# Tuning an antibody Fv against a Chitinophaga immunity protein

The target is immunity protein 35 of a polymorphic toxin system from Chitinophaga, possibly a single domain of it.

Target sequence: MSMITLDDAINIAREYLHSVRVTPPLELELLLDDVIEFEYGWVFFYQSKEYLKTGDILDALGGNAPIIVNKFDGSLHITGTAHPVEKYISDYVKDLKK

Starting binder, each chain numbered sequentially (H: marks heavy residues, L: light, and no prefix the target's): VH: DVQLQESGPGLVKPSQSLSLTCSVTGYSITGDNDWNWIRQFPGNKLEWMGYIDGDGDTYYNPSLKNRVSITRDTSKNQFFLKLNSVTAEDTARYYCTRQDEYGLYWGQGTLVTVSA VL: DIVMTQSQKFMSTSVGDRVSITCKASQNILFRLAWYQQKPGQSPKLLIYSAINRHTGVPDRFTGSGSGTDFTLTINNMKSEDLADYFCQQDWSIVATFGAGTKLELK

Computed backbone of the complex, before any changes:
């Protein structure tokens, strides 16, 4: 079973972010200093590139569902914002062990 | 137009159990939200006690040392708090809350006094 | 547990002022912070979610800012109805935690 690298996972996450459509259109950036590695992969966070530069709330992305990339098969899982971040990671692990 | 209403005894004797009901209207407690109990002590300090999620899984504050349990009755759209072995330090206003993708939505709260 | 610190317990202010209330998390919580307003005799009400987004119906004089560990709630053009307790809360961890609150008072 081949594992992907963090660089592979970053590319997968970036490709997803390019497909995300938000209103108004915003350029999105991964927060690479905030990546969480866990036993089955990585959790990626992101925000509007312009908000990170300006701090202007009109540039901000509302609701930033973290992205999980599996290190064993490269699959991407979109979490949500309705639960604690810790719960989404915990639930993802539970679903894998089923 | 989701509403939460706490109910239960306002006075509980030390060493007994505190039991509260949260009645929910306008949204199913089996939906994709978390259903919390949060208390506010004299002096305004807030403490999260635990929640039950839409699947019925429960999560508790370790600080309560297994004294807390949260259950539900989906047919009545209600969830419940039980806190065992209460002392005067458990005197607080108890809120039930719904957590969605934005944050917490609070009931009116009910005052529970623990006194002999 | 993630400790949320509001170092200002009380703030004296006047109508029309700009007020800034701070909150510090004991670890990086990114944008997973909410602000609640509690007026005397009332339940807490959601003001700001995800550190920076105003909840529906919240006046635009309320703004949230910050990420990581340092967060600020700013009230521009303070009004008398804004006199309340303000709490920050993190939703990073399953164990939710709140700041001790900041009470706004008139001078």
């Amino acid at each position: 079973m081949s594992m992907i690298t963090l660089d592979d996972a970053i590319n997968i996450a970036r490709e997803y972010l390019h497909s995300v459509r938000v209103t108004p259109p915003l350029e999105l950036e991964l927060l690479l200093d905030d990546v969480i590695e866990f036993e089955y992969g990585w959790v990626f966070f992101y925000q509007s590139k312009e908000y990170l530069k300006t701090g202007d709330i009109l540039d901000a992305l509302g609701g930033n569902a973290p992205i999980i990339v599996n290190k064993f098969d490269g699959s991407l899982h979109i979490t949500g914002t309705a639960h604690p971040v810790e719960k989404y990671i915990s639930d993802y692990v539970k679903d894998l062990k089923k | 137009d989701v509403q939460l209403q706490e109910s239960g005894p306002g006075l509980v004797k030390p060493s007994q159990s505190l039991s509260l009901t949260c009645s929910v209207t306008g949204y199913s407690i089996t939906g994709d939200n978390d259903w919390n109990w949060i208390r506010q002590f004299p002096g305004n300090k807030l403490e999260w006690m635990g929640y039950i999620d839409g699947d019925g899984d429960t999560y508790y504050n370790p600080s309560l040392k297994n004294r807390v349990s949260i259950t539900r009755d989906t047919s009545k759209n209600q969830f419940f708090l039980k806190l065992n072995s209460v002392t005067a330090e458990d005197t607080a206003r108890y809120y039930c809350t719904r957590q969605d993708e934005y944050g917490l939505y609070w009931g009116q709260g009910t005052l529970v006094t623990v006194s002999a | 547990d993630i400790v949320m610190t509001q170092s200002q317990k009380f703030m004296s202010t006047s109508v029309g002022d700009r007020v800034s209330i701070t909150c510090k998390a004991s670890q990086n919580i990114l944008f997973r912070l909410a602000w609640y307003q509690q007026k005397p005799g009332q339940s807490p009400k959601l003001l700001i979610y995800s550190a920076i987004n105003r909840h529906t119906g919240v006046p635009d004089r309320f703004t949230g800012s910050g990420s990581g560990t340092d967060f600020t709630l700013t009230i521009n053009n303070m009004k008398s109805e804004d006199l309340a307790d303000y709490f920050c809360q993190q939703d990073w961890s399953i164990v939710a935690t709140f700041g001790a609150g900041t009470k706004l008072e008139l001078k």

Every structure and effect described here comes from computational prediction rather than measurement.

## Design 1: L:F31M

In CDR-L1, L:F31 rests against Q47. Would the binder bind better or worse after L:F31M?

Prediction: Better. Methionine only grazes Q47 and L61, but L:S50 and L:I52 now reach G62, while a few contacts at H83 and V85 lapse. A flexible side chain may let the neighbouring loop settle closer. This design becomes the incumbent, the best so far.

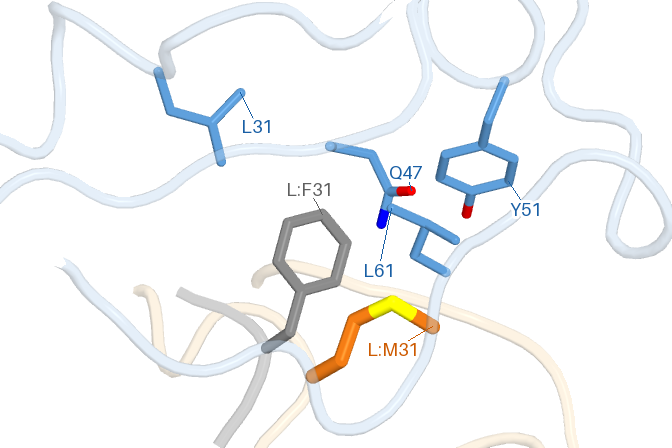
L:F31M with the old side chain gray, the new one orange, and target L31, Q47, Y51 and L61 blue. Here and below, any dashes link polar atoms that lie close in one sampled model; some don't hold up in repeat predictions, and the text doesn't count them.

## Design 2: L:I52F

L:I52, in CDR-L2, lies against I57, A60 and G62. Could you tell me whether L:I52F improves affinity?

Prediction: No, affinity drops. Phenylalanine keeps I57 and A60, but both it and L:S50 miss G62, despite some gains elsewhere. The ring probably fits this loop less snugly.

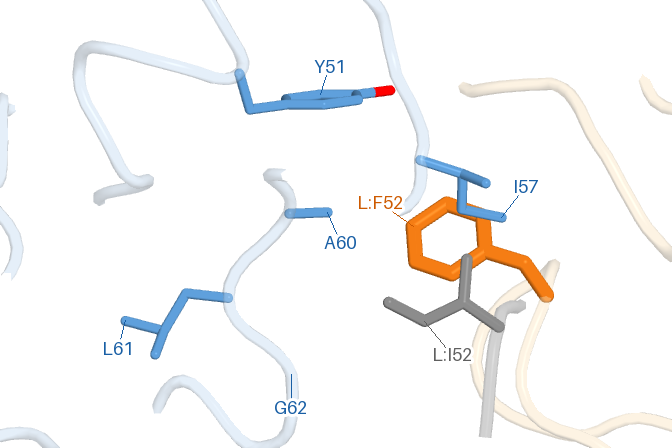
L:I52F with target I57, A60 and G62.

## Design 3: H:D53N

H:D53, in CDR-H2, forms a salt bridge with K87 and also sits near the like-charged D91. Is H:D53N a favourable change for binding?

Prediction: No, highly unfavourable. The model cannot place the binder with confidence. Asparagine keeps the shape but drops the charge, suggesting that attraction to K87 outweighs repulsion from D91.

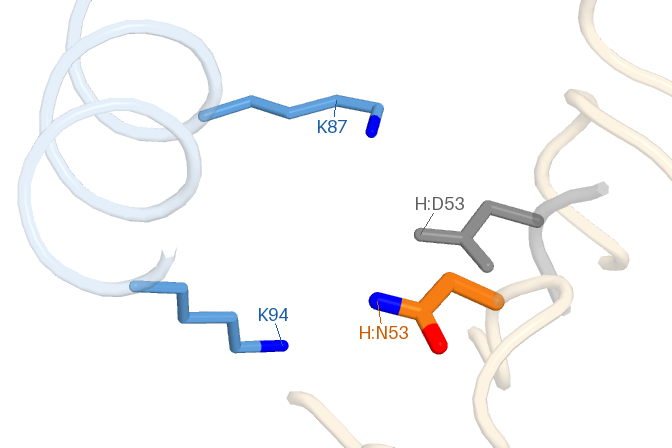
H:D53N with target K87 and K94.

## Design 4: L:R32Q

From CDR-L1, L:R32 hydrogen-bonds to the H83 backbone. Is L:R32Q something I'd regret ordering?

Prediction: Probably; binding gets worse. Glutamine merely brushes P84 and V85. It likely lacks the reach to replace arginine's bond. The incumbent stays.

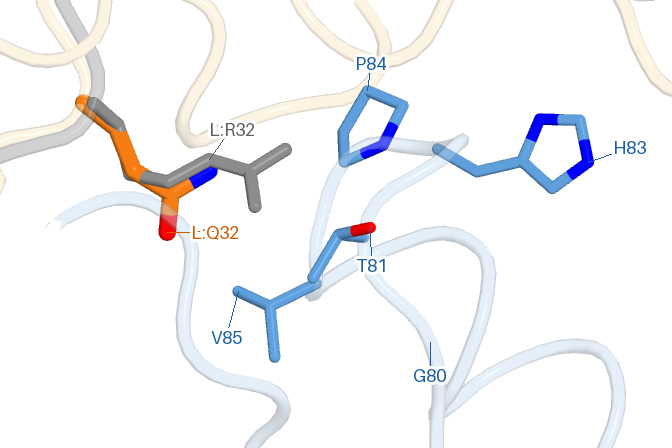
L:R32Q with target H83, P84 and V85.

## Design 5: H:E101Y

H:E101, in CDR-H3, leans on A82. Would binding be better or worse after H:E101Y?

Prediction: Much worse, apparently. No reliable bound arrangement emerges, leaving no contacts to inspect. A bulky ring may be hard to accommodate beside this target loop.

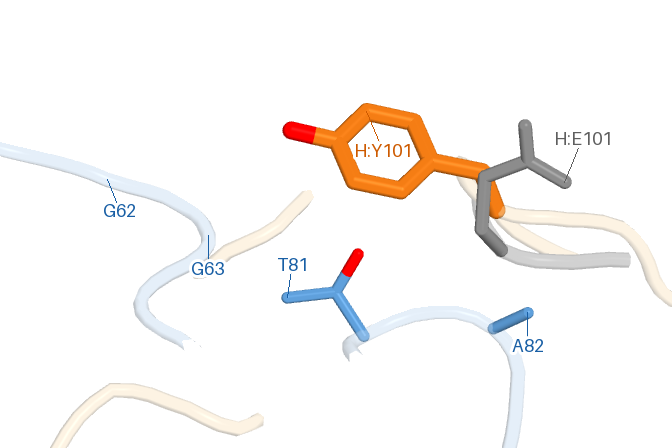
H:E101Y with target G62, G63, T81 and A82.

## Design 6: H:D34N

In CDR-H1, H:D34 makes a hydrogen bond with H83. Does H:D34N improve affinity?

Prediction: No, affinity falls. The hydrogen bond survives, so the contacts do not explain the decline. Perhaps the negative charge matters near H83 and K87.

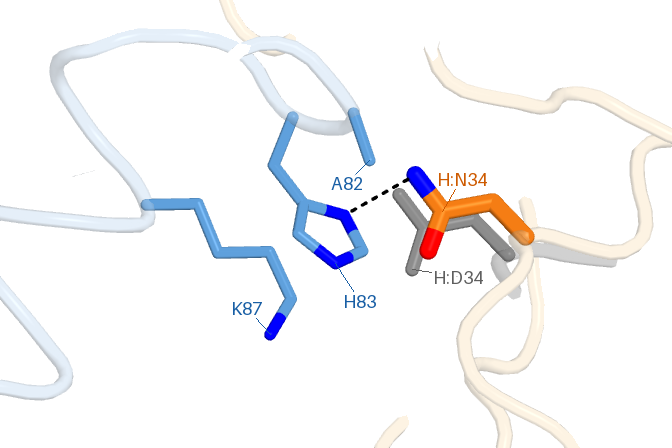
H:D34N with target A82, H83 and K87.

## Design 7: H:D53M

The incumbent still pairs H:D53 with K87, close to D91. Could you say whether H:D53M is favourable?

Prediction: No, unfavourable. Methionine lies along K87 without a salt bridge, and H:Y51 and L:I94 lose touch with that lysine. Both neutral replacements fare worse than aspartate, pointing to a need for charge, though why asparagine suffers more is unclear.

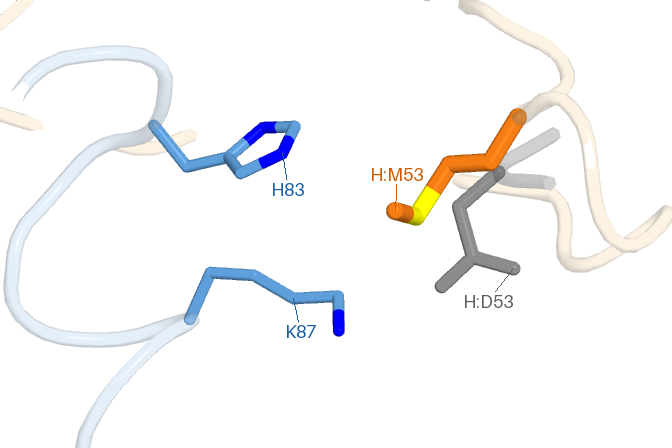
H:D53M with target H83 and K87.

## Design 8: L:N28F

L:N28, in CDR-L1, hydrogen-bonds to target D34. Would I regret ordering L:N28F?

Prediction: Probably; binding gets far worse. The modelled complex becomes too uncertain to read. Phenylalanine's ring cannot supply that bond and would presumably put a greasy surface beside a carboxylate.

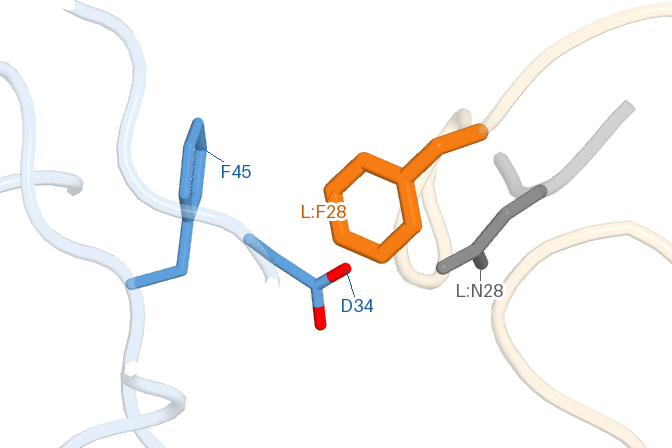
L:N28F with target D34 and F45.

## Design 9: L:L30H

Also in CDR-L1, L:L30 nestles against target L31, D34 and F45. Would the binder bind better or worse after L:L30H?

Prediction: Neither, it should be similar. Histidine still touches D34 and F45, adds a hydrogen bond to D34 and gives up target L31. Gain and loss may cancel, and the incumbent keeps leucine.

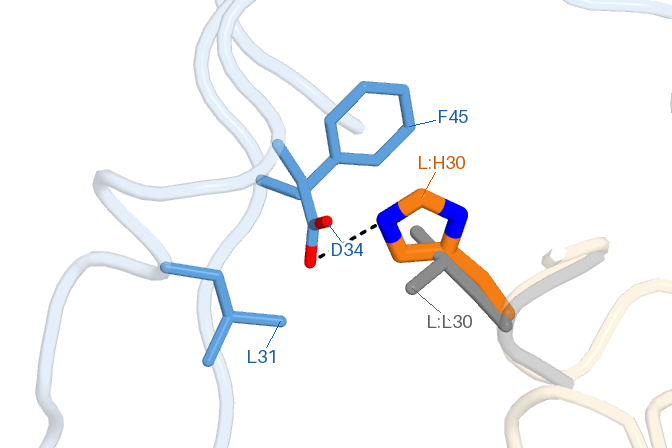
L:L30H with target L31, D34 and F45.

## Design 10: H:Q99R

H:Q99, in CDR-H3, only skims A82. Can you tell me whether H:Q99R improves affinity?

Prediction: Yes, affinity improves. Arginine lightly touches the whole stretch from T81 to P84, and L:N53 gains a hydrogen bond to the G62 backbone. Greater reach may help, although such faint contacts are a thin explanation. The swap joins L:F31M in the incumbent.

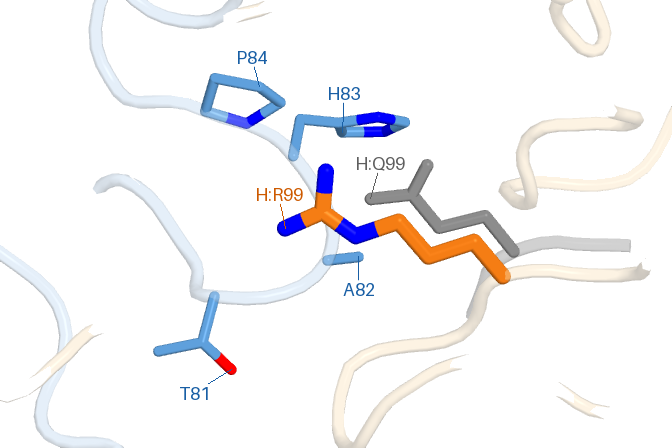
H:Q99R with target T81, A82, H83 and P84.

## Design 11: L:S93L

In CDR-L3, L:S93 makes only glancing contact with P84 and E86. Is L:S93L a favourable change?

Prediction: Yes, favourable. Leucine settles against E86. L:R32 gains a bond to the G80 backbone and contact with V85, and L:D91 pairs its backbone with that of V85, while outlying contacts with Y51, I57 and G62 disappear. The larger nonpolar side chain may seat CDR-L3 more firmly at the start of the target helix. The incumbent takes up this swap too.

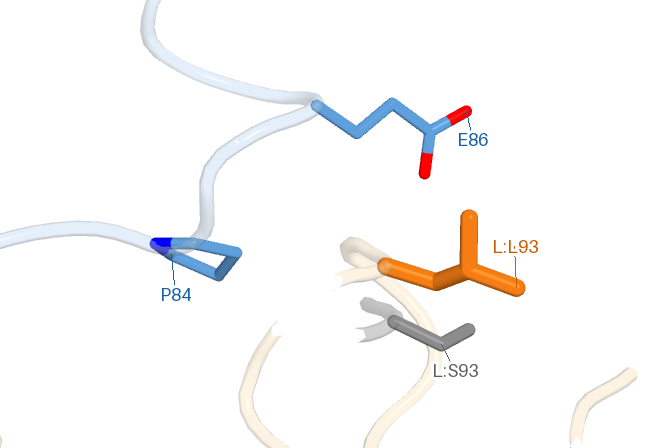
L:S93L with target P84 and E86.

## Design 12: L:V95E

Further along CDR-L3, L:V95 scarcely reaches E86. Is L:V95E an order I'd regret?

Prediction: Not really; binding is about unchanged. Glutamate stays just as marginal, probably too far out for its charge to matter. Valine remains.

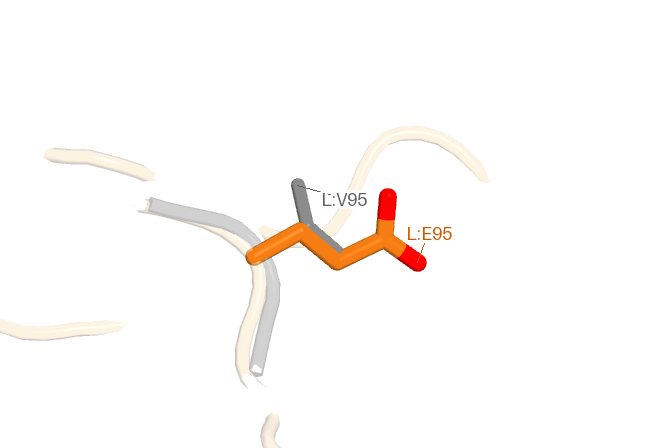
L:V95E, with no target residue close enough to be drawn.

## Design 13: L:D91Y

L:D91, in CDR-L3, shares a backbone hydrogen bond with V85. Would binding be better or worse after L:D91Y?

Prediction: Far worse, it seems. Tyrosine meets A82, but the V85 bond goes, as do the bonds from H:D32 to H83 and from H:R99 and H:E101 to T81. The ring likely pushes this target loop away from the heavy chain, a cost that gains at G62 and P84 do not cover.

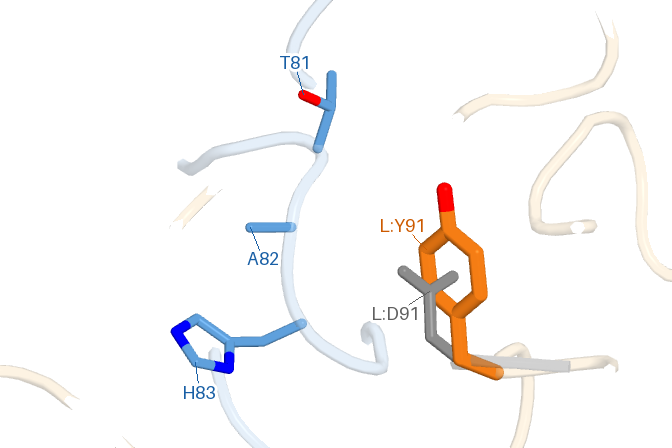
L:D91Y with target T81, A82 and H83.

## Design 14: L:W92Y

L:W92, in CDR-L3, covers I36, F45 and V85, and its backbone bonds to those of V85 and E86. Does L:W92Y improve affinity?

Prediction: No, affinity drops sharply. Tyrosine hardly reaches I36, P84 and V85, and loses F45 and both backbone bonds. H:R99 and L:R32 also release T81 and G80. The smaller, more polar ring apparently cannot fill this hydrophobic patch.

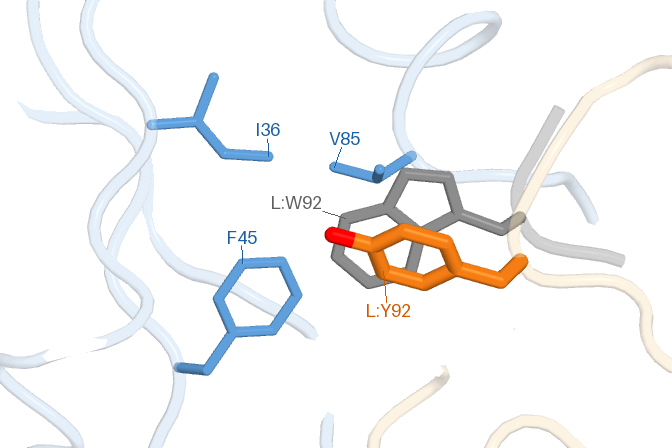
L:W92Y with target I36, F45 and V85.

## Design 15: H:E101W

In the incumbent, H:E101 touches A82 and hydrogen-bonds to T81 through its own backbone. Could you say whether H:E101W is favourable?

Prediction: No, strongly unfavourable. Tryptophan keeps A82 but loses the T81 bond. As with tyrosine, either aromatic bulk or the missing negative charge could be responsible.

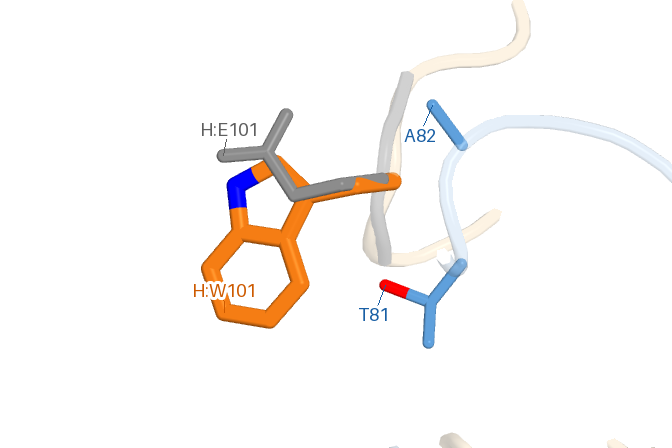
H:E101W with target T81 and A82.

## The resulting binder

The best overall is design 11, carrying L:F31M+H:Q99R+L:S93L. It is predicted to bind far better than the starting binder, with moderate confidence in the modelled interface.

Final sequence: VH: DVQLQESGPGLVKPSQSLSLTCSVTGYSITGDNDWNWIRQFPGNKLEWMGYIDGDGDTYYNPSLKNRVSITRDTSKNQFFLKLNSVTAEDTARYYCTRRDEYGLYWGQGTLVTVSA VL: DIVMTQSQKFMSTSVGDRVSITCKASQNILMRLAWYQQKPGQSPKLLIYSAINRHTGVPDRFTGSGSGTDFTLTINNMKSEDLADYFCQQDWLIVATFGAGTKLELK

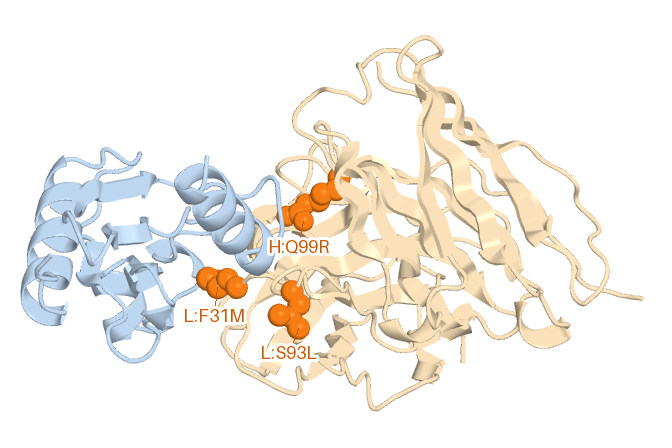
The whole final complex, with the target pale blue, the binder pale orange and the side chains that differ from the start as orange spheres.

## What this target wants

The predictions favor tryptophan at L:92 over the hydrophobic I36, F45 and V85 patch, with CDR-L3 backbone bonds to V85 and E86 and leucine at L:93 against E86. Along the loop from G80 to P84, they favor long hydrogen-bond donors, the arginines at H:99 and L:32, alongside acids at H:34 and H:101. K87 appears to need an acidic partner at H:53, and target D34 a polar one at L:28.

At the edges, methionine at L:31 and isoleucine at L:52 are preferred to phenylalanine, while L:30 tolerates histidine and L:95 glutamate. The changes to avoid, by these predictions, are neutralizing H:D34 or H:D53, shortening L:R32, shrinking L:W92, and putting large aromatic rings at L:28, L:91 or H:101.